Scientist: The target is an archaeal DUF86 domain-containing protein: MSERSISMYLADMLEAVDRICDYTSEMKYSSFSENDMVVDAVLRNLEVLGEAARYVPSETRNKYAEIPWTSLVGLRNIVIHHYHGVDLENIWQIARKDLPPLRKILKAALAEQE

The starting design is an antibody Fv: VH: QVQLVQSGAEVKKPGASVKVSCRASGYTSTRSLLHWVRQAPGQGLEWMGWSVPKRGLINYTQKFQGRVTLTTDTSINTAYMELSRLRPDDTAVYYCARLVILRGGTEVLDPWGQGTLVTVSS VL: QSVLTQPPSASGSPGQSVTISCTGTSNEVAFSDYISWYQHHPGKAPKLMIYEVSKRHSGVPDRFSGSKSGNTASLTVSGLQAEDEADYYCNSVGFTNRQVFGGGTKLTVL

The predicted pose of the binder on its target:
Amino acid sequence: MSERSISMYLADMLEAVDRICDYTSEMKYSSFSENDMVVDAVLRNLEVLGEAARYVPSETRNKYAEIPWTSLVGLRNIVIHHYHGVDLENIWQIARKDLPPLRKILKAALAEQE
Amino acid sequence: QVQLVQSGAEVKKPGASVKVSCRASGYTSTRSLLHWVRQAPGQGLEWMGWSVPKRGLINYTQKFQGRVTLTTDTSINTAYMELSRLRPDDTAVYYCARLVILRGGTEVLDPWGQGTLVTVSS
Amino acid sequence: QSVLTQPPSASGSPGQSVTISCTGTSNEVAFSDYISWYQHHPGKAPKLMIYEVSKRHSGVPDRFSGSKSGNTASLTVSGLQAEDEADYYCNSVGFTNRQVFGGGTKLTVL
Repeated sequence: MSERSISMYLADMLEAVDRICDYTSEMKYSSFSENDMVVDAVLRNLEVLGEAARYVPSETRNKYAEIPWTSLVGLRNIVIHHYHGVDLENIWQIARKDLPPLRKILKAALAEQE
Repeated sequence: QVQLVQSGAEVKKPGASVKVSCRASGYTSTRSLLHWVRQAPGQGLEWMGWSVPKRGLINYTQKFQGRVTLTTDTSINTAYMELSRLRPDDTAVYYCARLVILRGGTEVLDPWGQGTLVTVSS
Repeated sequence: QSVLTQPPSASGSPGQSVTISCTGTSNEVAFSDYISWYQHHPGKAPKLMIYEVSKRHSGVPDRFSGSKSGNTASLTVSGLQAEDEADYYCNSVGFTNRQVFGGGTKLTVL
């Protein structure tokens, strides 16, 4: 039962990462920064990603320490506290550089939990 | 309690390679994320990267990518970091450190190995 | 590109207090609760002292304390003792577990 809950949070994290990667694929930063709908979709999924990460207990976080738990949990605060002053270049770097490697890591962790 | 014990000092010539070991006791550290940090003489701590030895995952800064090779011997709970194509400015004390996530979600480096001095001289 | 800035040295007499600063960007310090301090005696393994800005690690004397204001984190060593003479590093965690260290502060006990 508790392992099912952990699997659900990991799956939610993976889905959020997948959506962000899909939304920003085939784009350049200039297209991203001028597309309010894509920006809002990415920000929403960053909040979902951080929220799901918050529910994963420290024992599981230590088992998968390659997942950047502190950074992920902190995303929600960054987005919320800086909504009107969000640094879109930073969000773009997260979406295009930092999150894609996390897909493979999350897939492997989820497969281990099943 | 977890301890990380590193291999002894090495003296190398430019162009050679060095292999630093990091052996864990008291916990399964080859399953843990290990950070590698070095300190050149008179300098501060320079983060090199991290690895998860059991999973073969690595993430090193661009400065070290292509020169770092990770291997492991799980029978003795030991990770190895090999740095190739050594230069004199690679002279430093090299540390391994375990990433642990404390209650409340804070990521910290605890414990650290005692350090391995690598001297590269021509 | 981001480096946490620390003074290169600090000093105090036995029994006094010394404060070591660590200044970074808003993302590294002001908006982060994940600031740590490490003590390093030359020739030994670095040792975790403070985590989560102000929490002492197990076995660390209560004369070590941490705080944060704006873009500056601070380590205060009160009741200074000879064994406190060491290098002190602040640390913040970036994305993908990237570790950002300060340049280090050599604390001298006079």

How does it sit?

Colleague: Both the structures and the verdicts on binding come from computation, with nothing measured. Numbering runs sequentially along each chain, and residues without a VH or VL label are the target's.

VH covers the loop around Ala65 and Glu66, with VH Arg55 forming salt bridges to Glu66 and Glu112, while CDR-H3 reaches Arg61, Asn62, Trp69 and Thr70. VL Phe95 lies against a largely hydrophobic patch that includes Pro68, Leu72, Leu75, Ile94 and Leu99.

Scientist: VH Ile101 packs against Arg61, Asn62 and Trp69. Would VH Ile101Val be a step backward?

Colleague: No, the prediction is more like standing still, so the parent stays. Valine gives up Trp69, picks up Ser58 and keeps the backbone hydrogen bond to Asn62, which may be why the smaller residue suffices.

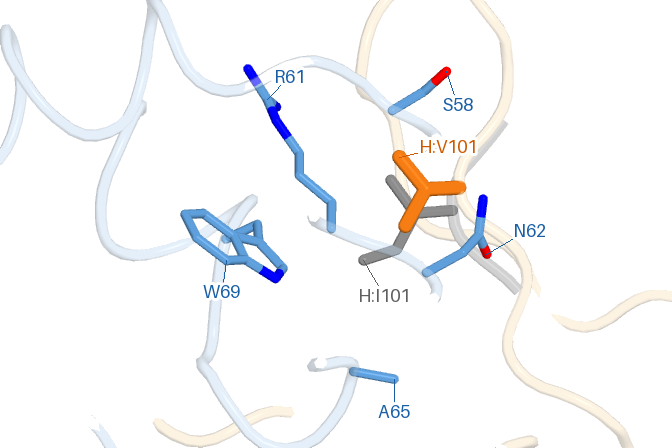
VH Ile101Val near Ser58, Arg61, Asn62 and Trp69, with the old side chain gray, the new one orange and target residues blue. These views use one predicted model apiece and draw its polar contacts as dashes; some don't hold up in repeat predictions, and the text doesn't count them.

Scientist: What does VL Phe95Ile, at that hydrophobic patch, do to affinity?

Colleague: It is predicted to leave it about the same, and the mutation is not kept. Isoleucine retains Ser71, Ile94 and Asp98 but loses Pro68 and the three leucines. A new backbone hydrogen bond to Ser71 may compensate.

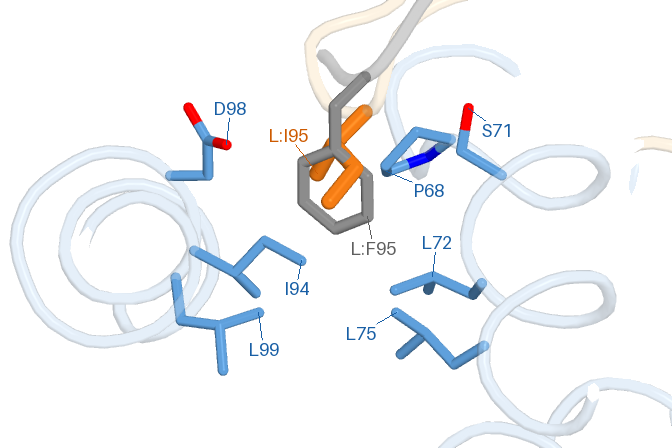
VL Phe95Ile among Pro68, Ser71, Leu72, Leu75, Ile94, Asp98 and Leu99.

Scientist: VH Val100 grazes Asn62, and VH Gly105 grazes Arg61 and Thr70. Assess whether VH Val100Asn with VH Gly105Thr damages binding.

Colleague: It does; predicted binding suffers, and the pair is dropped. No reliable pose emerges, so contacts cannot tell us which mutation is responsible.

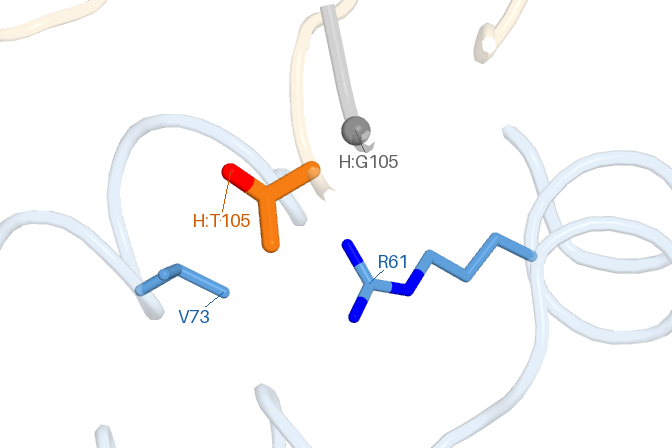
VH Gly105Thr with Arg61 and Val73.

Scientist: VL Thr96 rests against Asp98. Would VL Thr96Lys together with VH Gly105Gln set the design back?

Colleague: Yes, modelled binding worsens, so the parent stands. Lysine might seem a natural partner for aspartate, but the pose is too uncertain to show any pairing.

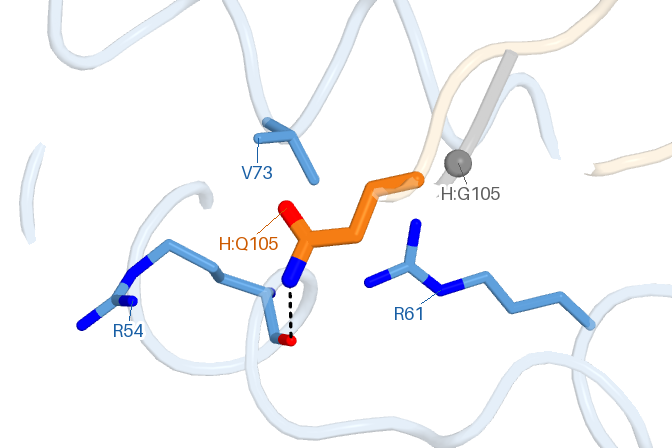
VH Gly105Gln with Arg54, Arg61 and Val73.

Scientist: Besides its salt bridges, VH Arg55 hydrogen-bonds to the Lys63 backbone. How does affinity respond to VH Arg55Met plus VH Gly105Asn?

Colleague: It is predicted to fall, again without a dependable pose, and neither is kept. Methionine cannot form salt bridges. These three rounds also all replace VH Gly105, whose flexibility the loop may need, though it never changes alone.

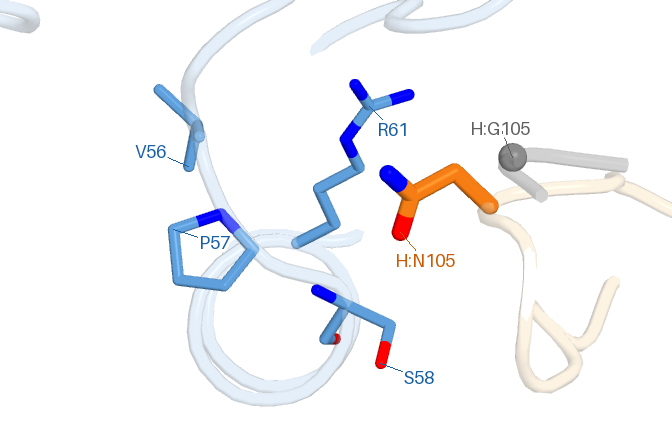
VH Gly105Asn with Val56, Pro57, Ser58 and Arg61.

Scientist: Neither VH Arg31 nor VH Arg103 has a steady target contact. Do VH Arg31Tyr and VH Arg103Glu harm binding?

Colleague: They don't; predicted binding improves greatly, and this becomes the parent. The tyrosine packs against Lys63, while the glutamate just brushes Ser58. Removing positive charge near Arg61 and Lys63 plausibly eases repulsion, but the credit belongs to the pair.

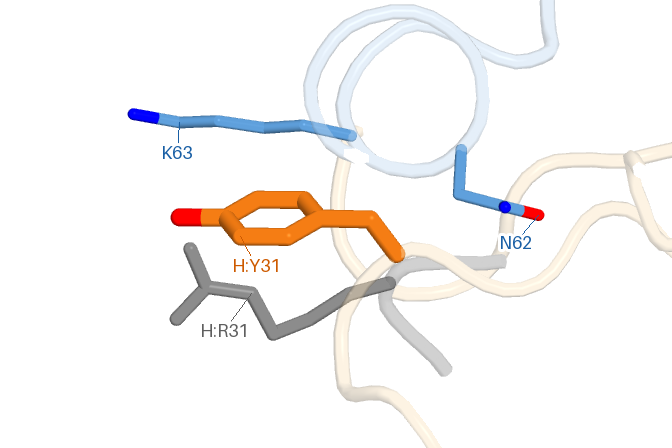
VH Arg31Tyr beside Asn62 and Lys63.

Scientist: VH Val52 lightly touches Glu66, and VH Leu57 packs against it. Would VH Val52Gln with VH Leu57Tyr be a step backward?

Colleague: No, a predicted step forward, and both carry on. Glutamine hydrogen-bonds to Glu66, and tyrosine spans Glu66 and Ile105. A polar partner probably suits the carboxylate better than valine does, although the two effects cannot be separated.

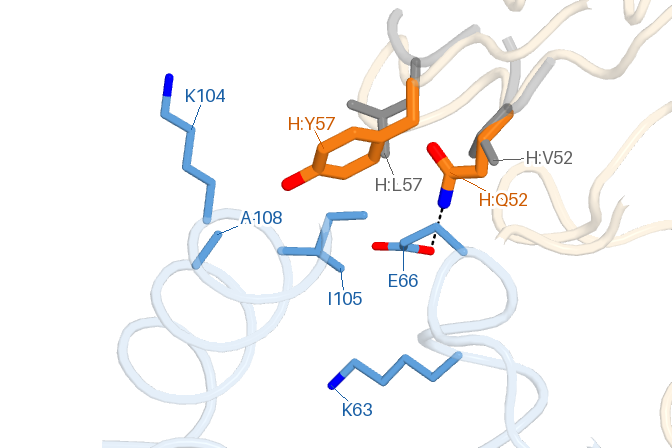
VH Val52Gln and VH Leu57Tyr near Lys63, Glu66 and Ile105.

Scientist: In this parent, VL Phe31 packs against His81, and its backbone bonds to Asn77. What does VL Phe31Leu do to affinity?

Colleague: Computed affinity hardly moves, so phenylalanine stays. Leucine preserves both contacts and adds Ile78, suggesting that the ring is dispensable.

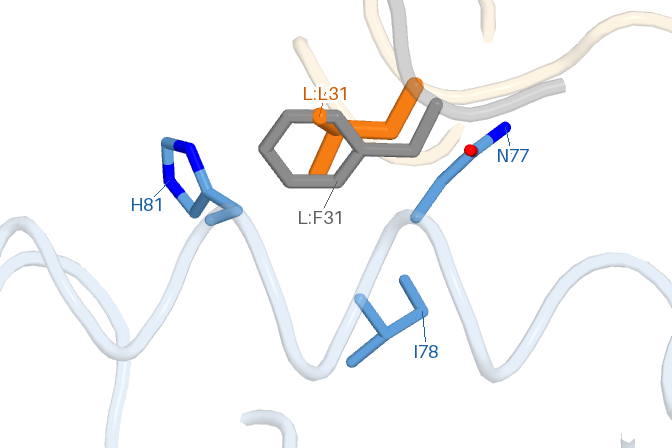
VL Phe31Leu beside Asn77, Ile78 and His81.

Scientist: VL Phe95 now touches Pro68, Ser71, Leu72, Leu75, Ile94 and Asp98. Assess whether VL Phe95Trp weakens binding.

Colleague: It doesn't; modelled binding strengthens, giving a new parent. Tryptophan keeps those contacts, reaches Leu99 and hydrogen-bonds to Asp98. Its indole seems to suit a greasy patch with an acidic edge, offering both a broad face and an NH donor.

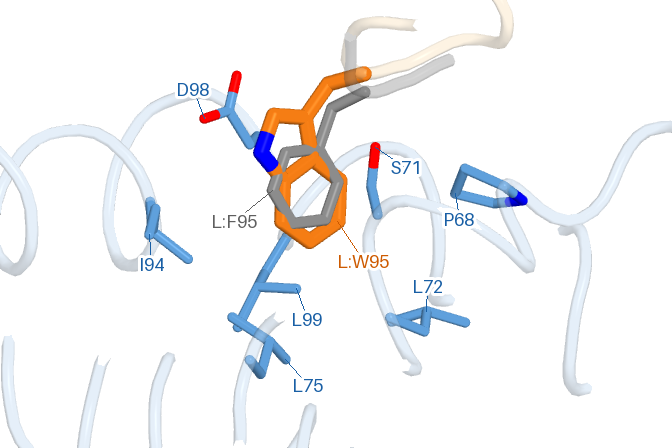
VL Phe95Trp among Pro68, Ser71, Leu72, Leu75, Ile94, Asp98 and Leu99.

Scientist: Would VL Trp95Tyr, putting another aromatic donor on that patch, lose ground?

Colleague: Yes, predicted binding worsens, and tryptophan remains. Tyrosine touches only Ser71, Ile94 and Asp98, without the hydrogen bond, and neighboring VL contacts with Thr70 and Val73 disappear. Apparently it cannot match the indole's combination of coverage and bonding geometry.

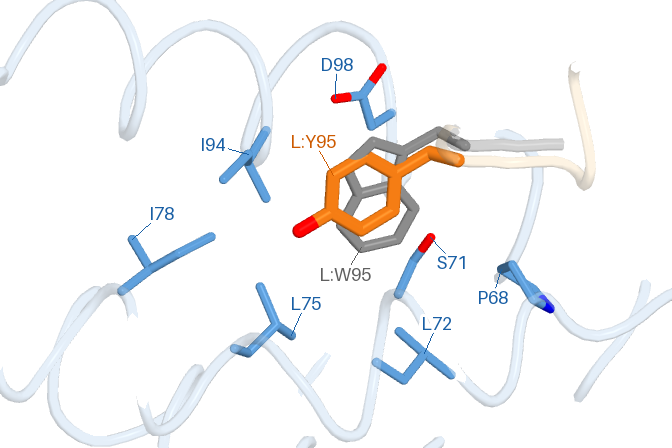
VL Trp95Tyr among Pro68, Ser71, Leu72, Leu75, Ile94 and Asp98.

Scientist: Next door, VL Thr96 only skims Pro68. What happens to affinity with VL Thr96Trp?

Colleague: Little is expected to change, so it is set aside. Tryptophan packs against Pro68, Asp98, Pro101, Leu102 and Ile105 and hydrogen-bonds to Asp98. However, bonds from VH Gly105 to Arg61 and from VL Asn27 to Asn90 vanish, perhaps cancelling the gain.

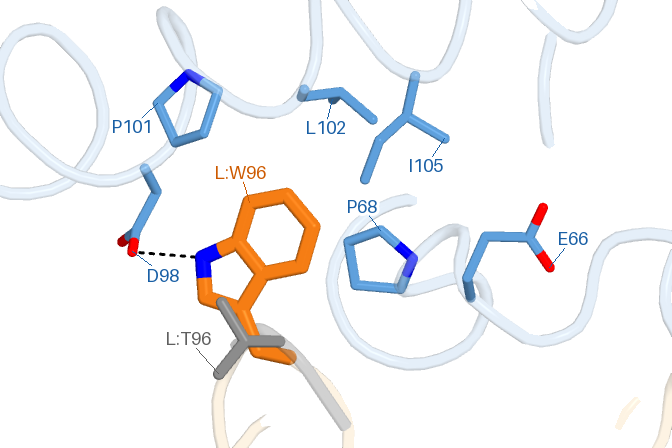
VL Thr96Trp beside Pro68, Asp98, Pro101, Leu102 and Ile105.

Scientist: VL Tyr34 lies against Thr70 and Val73. Does VL Tyr34Phe damage binding?

Colleague: It doesn't; predicted binding is stable, and the parent is unchanged. Phenylalanine makes the same contacts, so the hydroxyl seems to add little.

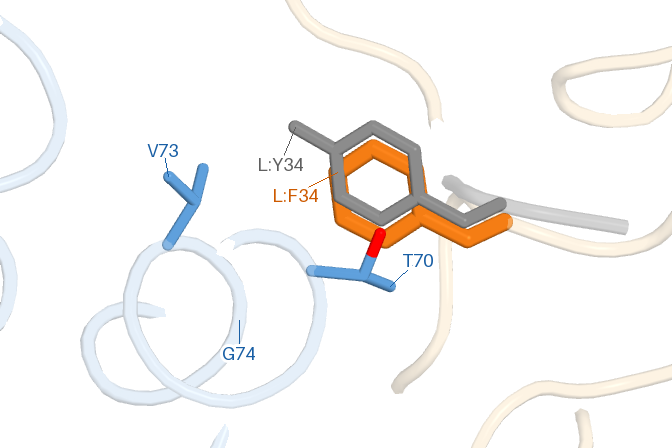
VL Tyr34Phe beside Thr70, Val73 and Gly74.

Scientist: VH Glu107 packs against Thr70 and hydrogen-bonds to it. Would VH Glu107Ser be a step backward?

Colleague: No, a step forward in the prediction, and it joins the parent. Serine bonds to Thr70 through both side chain and backbone. The VH Gly105 backbone switches from Arg61 to Thr70, and VH Tyr57 loses Ile105. The shorter side chain may let CDR-H3 settle closer around Thr70.

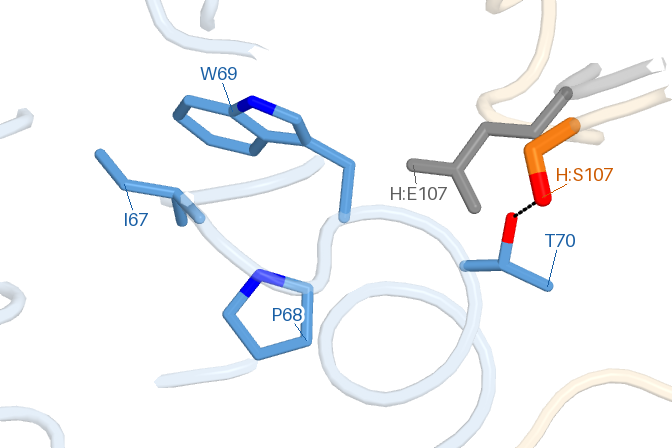
VH Glu107Ser near Pro68, Trp69 and Thr70.

Scientist: VH Leu33 packs against Ala65. What does VH Leu33Phe do to affinity?

Colleague: It reduces predicted affinity sharply, so leucine stays. The ring touches Glu66 as well as Ala65, but VH Gln52 loses its hydrogen bond to Glu66, and VH Gly105 and VH Ser107 each lose one to Thr70. The added bulk probably pushes these neighbors out of position.

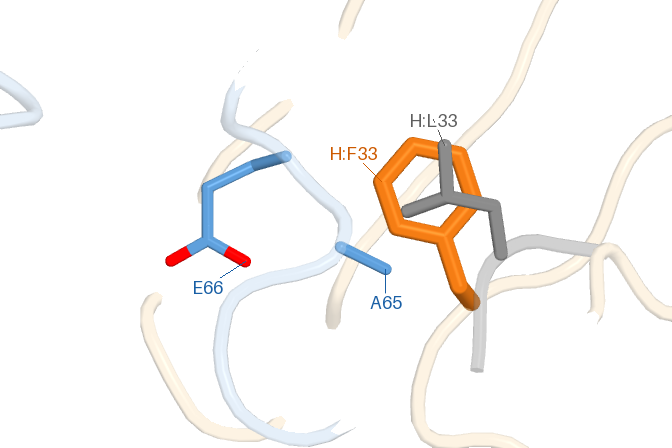
VH Leu33Phe beside Ala65 and Glu66.

Scientist: Which design comes out best overall?

Colleague: The one combining VH Arg31Tyr, VH Val52Gln, VH Leu57Tyr, VH Arg103Glu, VH Glu107Ser and VL Phe95Trp. Its interface is confidently modelled, and it is predicted to bind far better than the start.

Its sequence is: VH: QVQLVQSGAEVKKPGASVKVSCRASGYTSTYSLLHWVRQAPGQGLEWMGWSQPKRGYINYTQKFQGRVTLTTDTSINTAYMELSRLRPDDTAVYYCARLVILEGGTSVLDPWGQGTLVTVSS VL: QSVLTQPPSASGSPGQSVTISCTGTSNEVAFSDYISWYQHHPGKAPKLMIYEVSKRHSGVPDRFSGSKSGNTASLTVSGLQAEDEADYYCNSVGWTNRQVFGGGTKLTVL

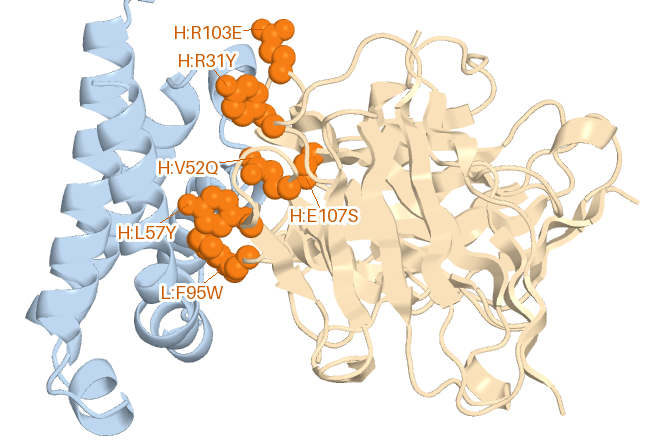
The whole final complex, with the target pale blue, the binder pale orange and side chains that differ from the start as orange spheres.

Scientist: So what does this target want from a binder?

Colleague: The predictions favor tryptophan at VL 95, covering the hydrophobic patch and bonding to Asp98. Around Glu66, they favor polar and aromatic partners: VH Gln52 and VH Arg55 with VH Trp50 and VH Tyr57. At Thr70, they favor a small hydrogen-bonding residue, VH Ser107, alongside VH Gly105. VH Tyr31 and VH Glu103, taken together, are preferred to arginines near the basic stretch around Arg61 and Lys63. VH 101, VL 31 and VL 34 each tolerate a similar hydrophobic residue.

They argue against phenylalanine's bulk at VH 33 and against trading VL Trp95 for tyrosine, and they suggest caution in replacing VH Gly105 or VH Arg55. Extra packing brings no predicted gain at VH 33 or VL 96, where it comes at the cost of existing hydrogen bonds.